Researcher: The target is the bacterial AmmeMemoRadiSam system protein A.

Target sequence: MLNSVVLRIAKSAILSELDNKYIFDEKSVLSKFPFLKKDAAAFVTLKYNNDLRGCIGSIVAHRTLYDDIVYNAISAGFSDPRFEHIHVDELSNISLEVSVLSEPTILEYKDFEDLCEKVKPKVDGLILKHRAYHGTFLPQVWEQLPTPKLFLEHLSMKAGATPYIYVDHPTIYRFSVDAIEANFDEILPL

Starting minibinder sequence: RRPEIVANFRVRIGNDEYRFIFYYDEDGDLRLMRFNLDDEASSIKIYRITEEEAREIIRALRRLR

This is the structural model for those sequences.
């Protein structure tokens, strides 16, 4: 289960952008929660009354989990080109979610039928790579594409190919996403 | 049975790259699937469309350079 400290970091990062006097102690947090020092990829999602309000994240780990959450929270609130900056008046209607991606690993499979049997609906995120074709589906996509056949066929199309690509045995990576969400006002800041 | 692909476009709209896939699903319904390739966390957009709508959208997409 994902520790609630990740929400506290994201909230604190957003508060520090709204109020330059808001300060929080990185060193204390990292000392208490060493897992934050490891490189990982995360998404920070803001919803306003359950509608998407901002979402920025990393697919590939490229910095510590702590830094990724801080920067992606600020970006979701203040640098998502689809949305205006977050305003303090909105906070009581905001919910905040942090999602952390596991390290992708190669999923070995014999053929398409075997691959369908091995993927885990509602659990697996998948990456397809073959020559210049590549595509990624996060686990949330299972809500719209609930069977392995649908999921994998549409993944190939997202990658720019067709479902027949599986005859060519593309590389499939699997990863999982662990997430925690709460109303902004209910999150204890750092 | 597998989806029958009618067209698959990769186009830039504004600052983002999008992929548009037109296909008949396994029930024979015509679908448009759209991805923002620069935003992997965004929801998939899958629409049921008519053949006339598909022709109009495909025509517009072909005019993009």
């Amino acid at each position: 289960m994902l520790n609630s400290v990740v929400l506290r970091i994201a909230k604190s990062a957003i508060l520090s952008e709204l109020d330059n006097k808001y300060i929080f102690d990185e060193k204390s947090v990292l000392s208490k929660f060493p897992f934050l020092k490891k490189d990982a990829a995360a998404f920070v999602t803001l919803k306003y009354n359950n509608d998407l309000r901002g979402c920025i994240g990393s697919i590939v780990a490229h910095r510590t989990l702590y830094d990724d959450i801080v920067y992606n929270a600020i970006s979701a609130g203040f640098s998502d080109p689809r949305f205006e900056h977050i305003h303090v008046d909105e906070l009581s209607n905001i919910s905040l979610e942090v999602s952390v991606l596991s390290e992708p690993t190669i999923l070995e499979y014999k053929d398409f039928e075997d691959l369908c049997e091995k993927v885990k609906p509602k659990v697996d995120g998948l990456i397809l790579k073959h020559r210049a074709y590549h595509g990624t589906f996060l686990p949330q996509v299972w809500e719209q594409l609930p069977t392995p056949k649908l999921f994998l066929e549409h993944l190939s199309m997202k990658a720019g190919a067709t479902p027949y690509i599986y005859v060519d045995h593309p590389t499939i990576y699997r990863f999982s996403v662990d997430a925690i969400e709460a109303n902004f006002d209910e999150i204890l800041p750092l | 049975r597998r989806p029958e692909i009618v067209a698959n476009f990769r186009v830039r709209i504004g600052n983002d790259e999008y992929r548009f896939i037109f296909y008949y699903d396994e029930d024979g319904d015509l679908r448009l699937m759209r991805f923002n390739l620069d935003d992997e966390a965004s929801s998939i957009k899958i629409y049921r469309i008519t053949e006339e709508e598909a022709r109009e959208i495909i025509r517009a997409l072909r005019r993009l350079r």

All structures and changes in binding here are predictions, not measurements.

What does Met33Asp/Glu40Val/Ser42Tyr do for the binder in the first trial?

Modeller: Predicted binding is weaker, so the starting sequence remains the working design. In the binder's third strand, Asp33 trades methionine's packing against target His154 and Met157 for a hydrogen bond to His154. In the following loop, Val40 gains nonpolar contacts but gives up a salt bridge to target Lys158, while Tyr42 reaches target Leu52, Cys55 and Gln140. The losses may outweigh the new packing, though no mutation can be singled out.

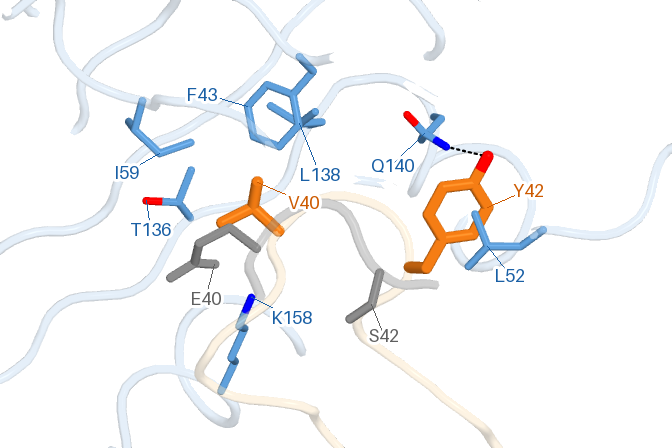
Glu40Val/Ser42Tyr near target Phe43, Leu52, Gln140 and Lys158, with old side chains gray, new ones orange and target residues blue. Each close-up shows one of several predicted models, with close polar atoms joined by dashes; the text follows the consensus of the predictions, so the two can differ.

Researcher: What about Pro3Thr, in the binder's N-terminal loop?

Modeller: It is expected to enhance affinity and joins the working design. Threonine keeps proline's contacts with target Met157 and Pro163, drops the one with Glu153, and adds a backbone hydrogen bond to target Tyr164. Unlike proline, it has a backbone NH and freedom to adjust, which may help the loop settle here.

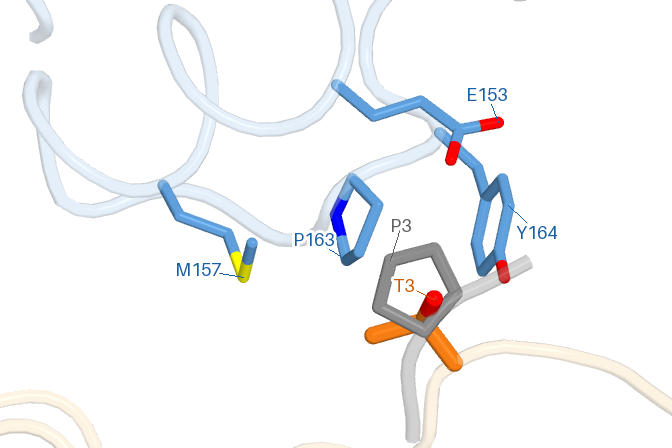
Pro3Thr beside target Glu153, Met157, Pro163 and Tyr164.

Researcher: And Arg2Glu, next door?

Modeller: Predicted binding is weaker, so Arg2 stays. Arginine lies against target Tyr164, whereas glutamate hardly reaches it. A long, positively charged side chain probably suits that aromatic ring better than a shorter, negative one.

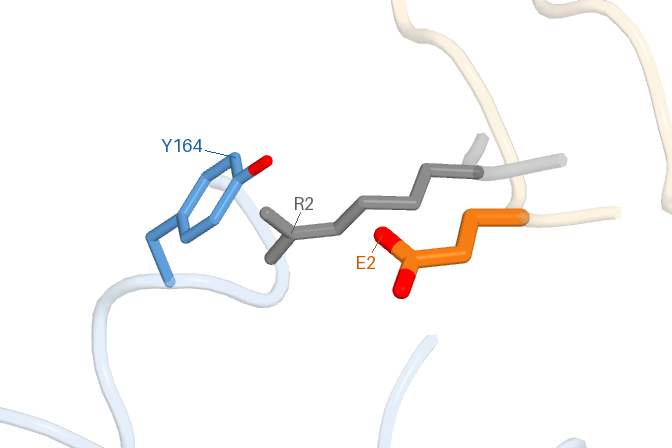
Arg2Glu beside target Tyr164.

Researcher: How does Ile21Leu/Ala41His/Ser43Asn fare?

Modeller: The combination is expected to reduce affinity and is dropped. In the binder's loop, His41 adds contacts with target Cys55 and Leu138, while Asn43 only skims the surface. Leu21, in the second strand, still meets target Met157, but binder Tyr23 and Met33 both lose their hold on it. That disturbance may cost more than the loop gains.

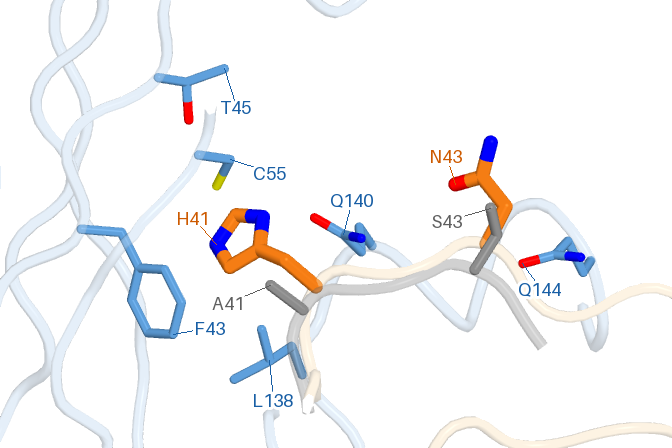
Ala41His/Ser43Asn near target Phe43, Cys55, Leu138, Gln140 and Gln144.

Researcher: What happens with Ile44Leu, further along that loop?

Modeller: Predicted binding is about the same, and Ile44 is retained. Leucine rests against target Gln144 and Leu145 as isoleucine does, although the backbone hydrogen bond to Gln144 disappears. Similar size and hydrophobicity seem to be enough here.

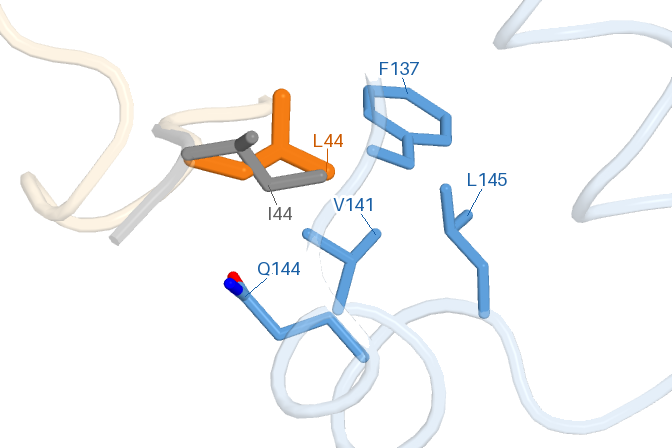
Ile44Leu among target Phe137, Val141, Gln144 and Leu145.

Researcher: And Arg2Tyr/Phe35Asp/Ile46Thr?

Modeller: Predicted binding is far weaker, and the working design stands. The variant cannot be placed reliably on the target, so its contacts are unknown. Beforehand, binder Arg2 meets target Tyr164, Ile46 in the fourth strand makes only glancing contact, and Phe35 in the third lies against target Phe137 and Lys158. Replacing that ring with a small charged group is a plausible cause, but this trial does not isolate it.

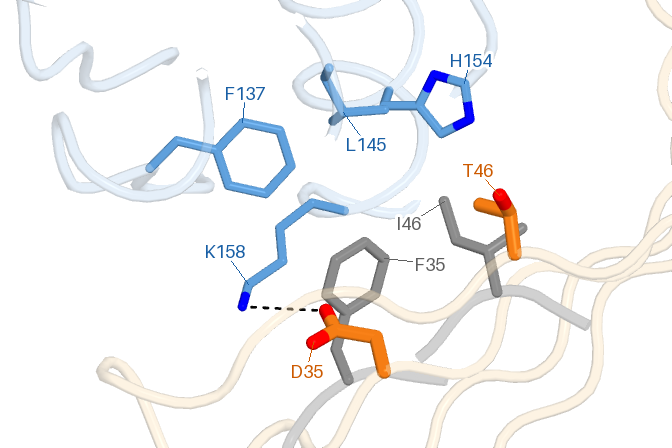
Phe35Asp/Ile46Thr with target Phe137, Leu145, His154 and Lys158.

Researcher: What comes of Arg2Glu/Thr3Val/Asn8Ser?

Modeller: These are expected to reduce affinity, so none is kept. Binder Glu2 loses target Tyr164, and Val3 keeps target Met157 but lacks threonine's contact with Pro163 and backbone hydrogen bond to Tyr164. Binder position 8, in the first strand, goes from marginal contact to nothing persistent. Arg2Glu is unfavorable alone, so the others' share is unclear.

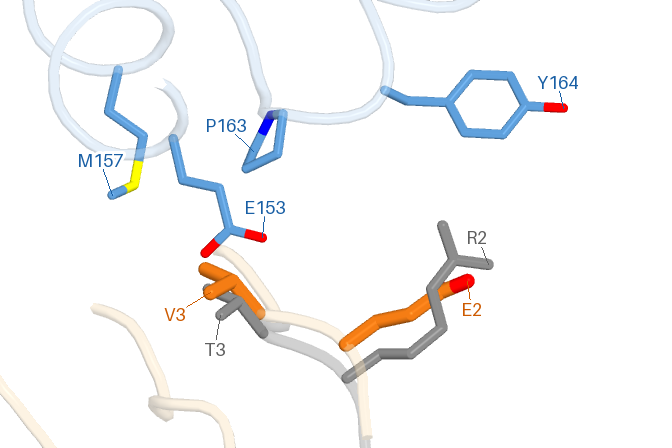
Arg2Glu/Thr3Val near target Glu153, Met157, Pro163 and Tyr164.

Researcher: What does Ile5Val do in the first strand?

Modeller: Predicted binding is stronger, and Val5 is carried forward. Valine is one carbon smaller yet touches the same target residues, Met157 and Pro163, so the local contacts don't explain the gain. Elsewhere, binder Asp39 recovers a salt bridge to target Arg82 that went missing with Pro3Thr, and binder Ile44 shifts its packing to target Phe137. The binder may be seating itself a little differently.

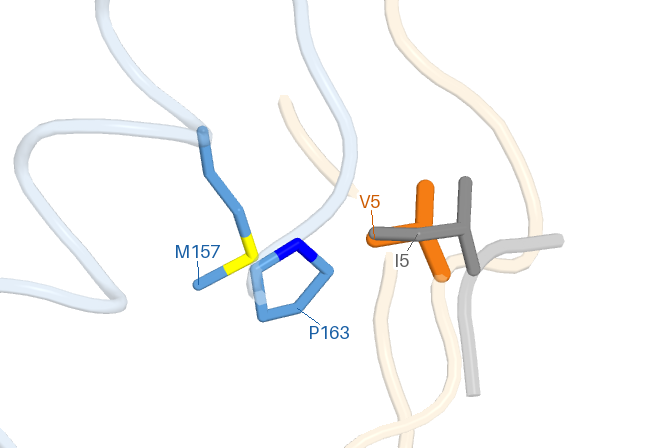
Ile5Val beside target Met157 and Pro163.

Researcher: How does Arg2Glu behave with Val5 in place?

Modeller: Again it is expected to reduce affinity, and it is left out. Contact with target Tyr164 fades as before, this time with no other contact changing, which supports the idea that arginine's fit against that ring matters.

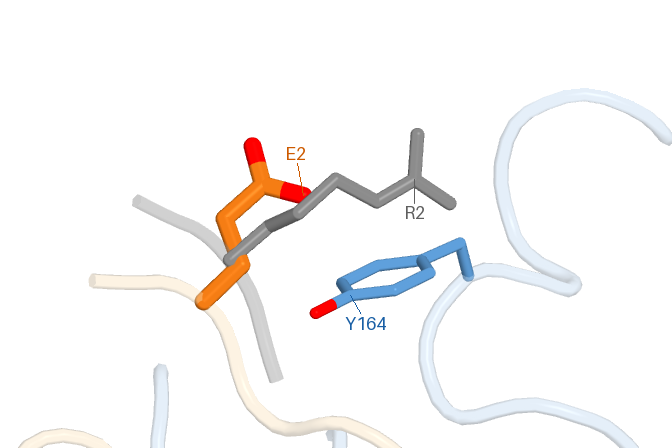
Arg2Glu with target Tyr164.

Researcher: What about Thr3Ala/Ile21Phe/Ile44His?

Modeller: Predicted binding is much weaker, so the set is discarded. The binder shifts on the target. Its Ala3 and Val5 are no longer in contact with target Met157 and Pro163, the bulkier Phe21 meets target Ala161 as well as Met157, and His44 leaves target Phe137, Val141 and Gln144 for His154. Disturbing both loops while adding bulk between them may dislodge the binder.

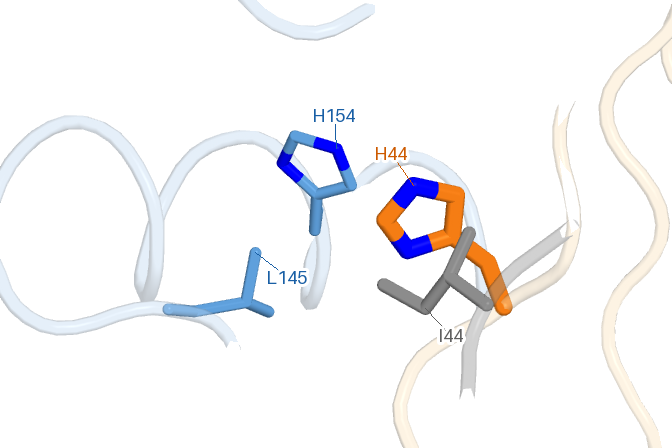
Ile44His near target Leu145 and His154, with the old binder laid onto the new pose.

Researcher: And Asp16Ile/Ile21Val/Arg34Tyr?

Modeller: Together they are expected to enhance affinity, and all three enter the working design. Binder positions 16 and 34, in the second and third strands, have no lasting target contact before or after, and Val21 keeps isoleucine's contact with target Met157. Binder Thr3 exchanges its backbone hydrogen bond to target Tyr164 for a hydrogen bond to Glu153. These contacts offer no clear explanation, and the credit belongs to the set.

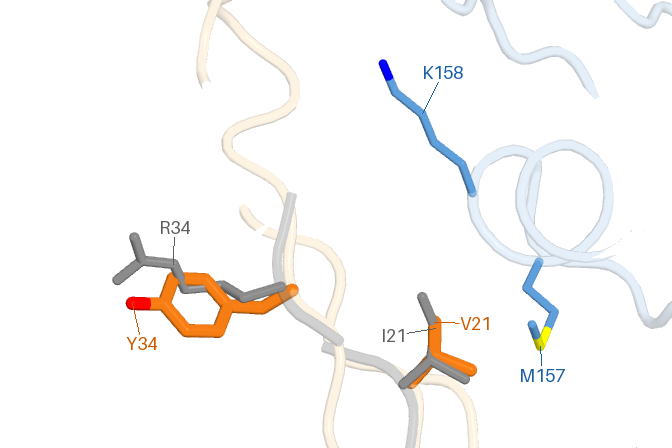
Ile21Val/Arg34Tyr with target Met157 and Lys158.

Researcher: What is the outcome of Asn8Trp/Met33Thr/Phe35Ser?

Modeller: Far weaker predicted binding, so nothing is adopted. Binder Trp8 loses asparagine's hydrogen bond to the backbone of target Met157. Binder Thr33 keeps target His154 but not Met157, and Ser35 keeps target Lys158 but not Phe137. Small polar side chains on the third strand probably leave this hydrophobic surface poorly covered.

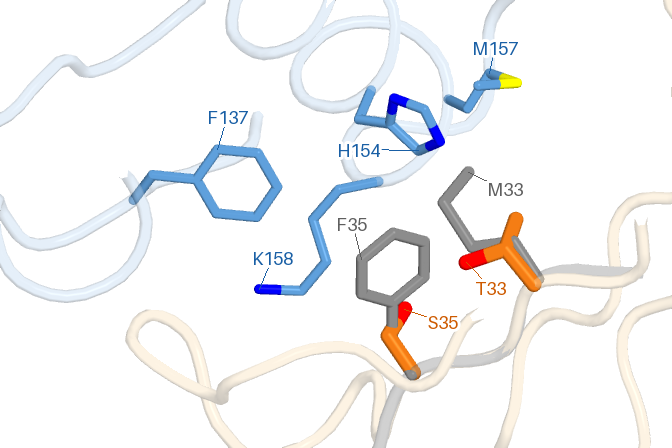
Met33Thr/Phe35Ser near target Phe137, His154, Met157 and Lys158.

Researcher: How about Val5Leu/Tyr23Glu/Phe35Ile?

Modeller: This is expected to reduce affinity sharply and is set aside. No trustworthy bound arrangement emerges, so only the old contacts can guide us. Binder Val5 and Tyr23 both touch target Met157, with Tyr23, in the second strand, also hydrogen bonding to target His154. Binder Phe35 covers target Phe137 and Lys158. Removing two aromatic rings and introducing a charge may undo this central patch.

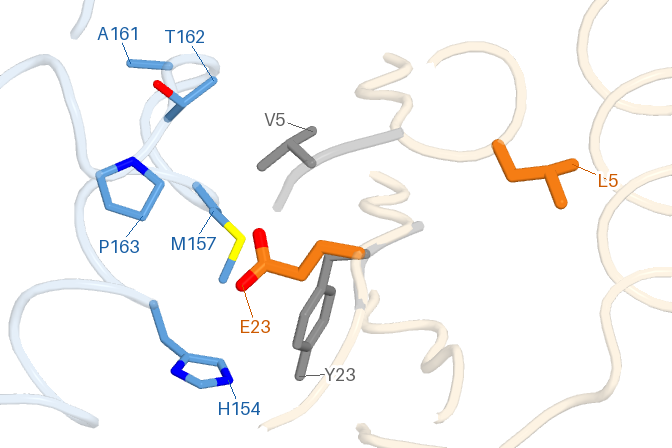
Val5Leu/Tyr23Glu near target His154, Met157 and Thr162, with the variant laid onto the earlier design's pose.

Researcher: What does Ile44Leu do in the current working design?

Modeller: It leaves predicted binding essentially unchanged, so Ile44 stays. Leucine keeps the backbone hydrogen bond to target Gln144 and leans on Gln144 and Leu145 in place of Phe137 and Val141. This part of the target seems to accept either arrangement.

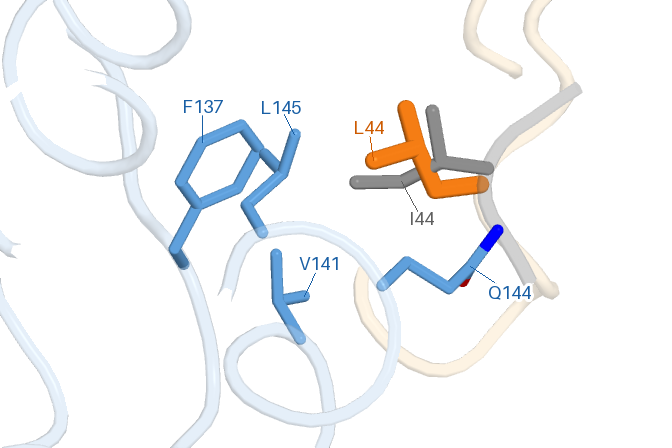
Ile44Leu beside target Phe137, Val141, Gln144 and Leu145.

Researcher: And Asn36Gln, in the third strand?

Modeller: Expected affinity hardly moves, and the mutation is not kept. Asparagine has no stable partner on the target, while the longer glutamine touches and hydrogen bonds to target Arg82. However, binder Arg2 loses target Tyr164, and binder Asn8 loses target Met157 and Gly160. The gains and losses may cancel.

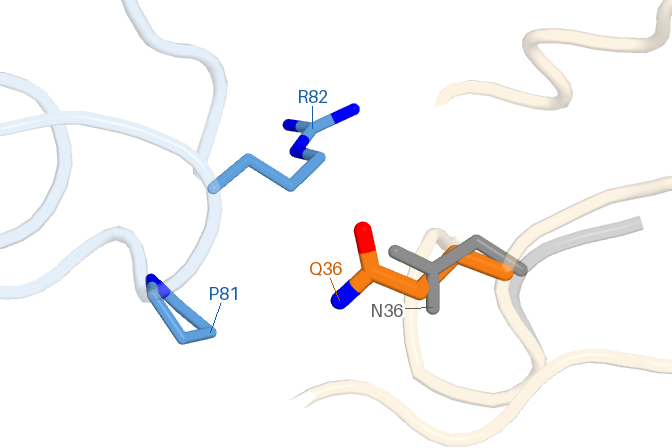
Asn36Gln near target Pro81 and Arg82.

Researcher: What happens with Ala41Ile?

Modeller: Predicted binding stays about level, so Ala41 remains. Isoleucine preserves the contact with target Phe43 and the backbone hydrogen bond to Gln140, and extends to target Cys55, Gly57 and Leu138. There appears to be room for a larger side chain, but the contacts don't explain why filling it brings no benefit.

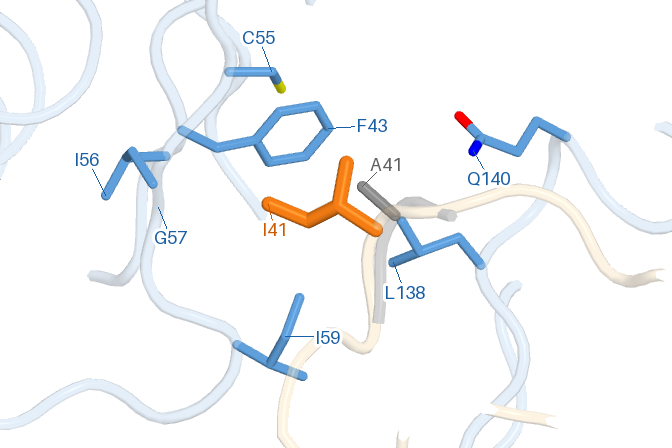
Ala41Ile among target Phe43, Cys55, Gly57, Leu138 and Gln140.

Researcher: How does Arg1Gly/Asn36Asp/Ser43His fare?

Modeller: Predicted binding is stronger, and the working design takes all three. Where binder Ser43 only grazes target Gln144, the histidine ring settles against target Leu52 and Cys55. Binder Asp36 brings a negative charge near target Arg82, though with scant contact, and position 1 has no consistent target contact either way. Binder Thr3 also regains its backbone hydrogen bond to target Tyr164. The histidine's packing is a plausible contributor, but it is never tested alone.

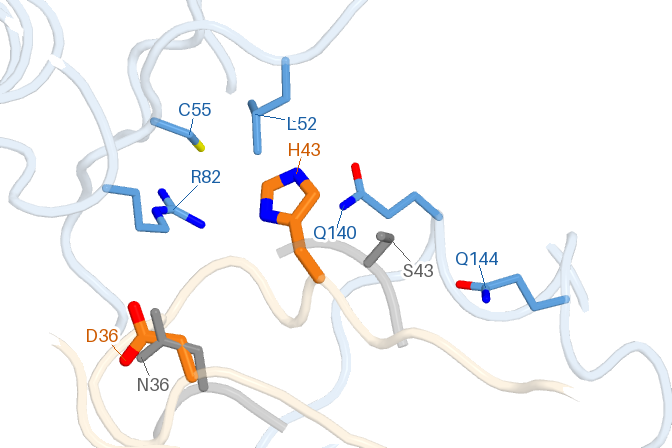
Asn36Asp/Ser43His with target Leu52, Cys55, Arg82 and Gln144.

Researcher: Which design is best overall?

Modeller: The one from that trial, carrying Arg1Gly/Pro3Thr/Ile5Val/Asp16Ile/Ile21Val/Arg34Tyr/Asn36Asp/Ser43His. Its predicted binding is far stronger than the starting design's, and its interface is modelled with confidence.

Final sequence: GRTEVVANFRVRIGNIEYRFVFYYDEDGDLRLMYFDLDDEASHIKIYRITEEEAREIIRALRRLR

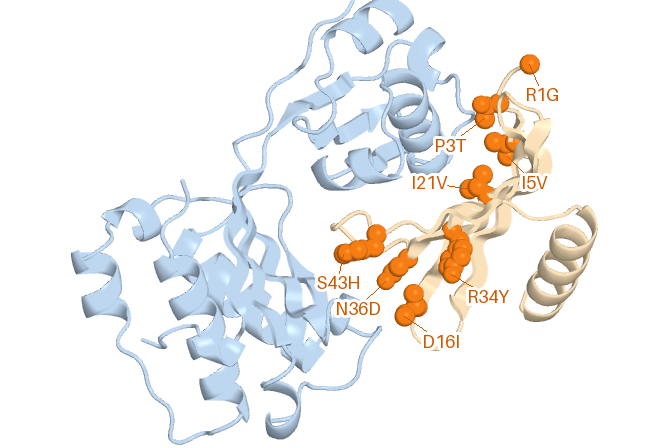
The final complex, with the target pale blue, the binder pale orange and side chains that differ from the start as orange spheres.

Researcher: So what does this target want from a binder?

Modeller: The predictions favor hydrophobic and aromatic cover for the target helix bearing His154, Met157 and Lys158, supplied by binder Val5, Tyr23, Met33 and Phe35. At the binder's N-terminus, they favor arginine at position 2 against target Tyr164, threonine over proline at 3, and valine over isoleucine at 5. Single mutations support each of those three preferences.

In the binder loop after the third strand, the modelled backbone at positions 41 and 44 hydrogen bonds to target Gln140 and Gln144. Alanine or isoleucine serves at 41, and isoleucine or leucine at 44. Binder His43, against target Leu52 and Cys55, and binder Ile16, which ends up against target Pro81 and Arg82, are favored only as parts of combinations, as is Val21. Acidic binder residues Glu26 and Asp39 complete the interface with salt bridges to target Lys149 and Arg82, respectively.

The predictions argue against glutamate at binder position 2, and against combinations that put small polar or charged residues at 23, 33 or 35. Every variant replacing Phe35 has far weaker predicted binding, though always alongside other mutations. Extra contacts alone do not reliably enhance expected affinity, so the favored designs add them while keeping the cover over target Met157 and its neighbors intact.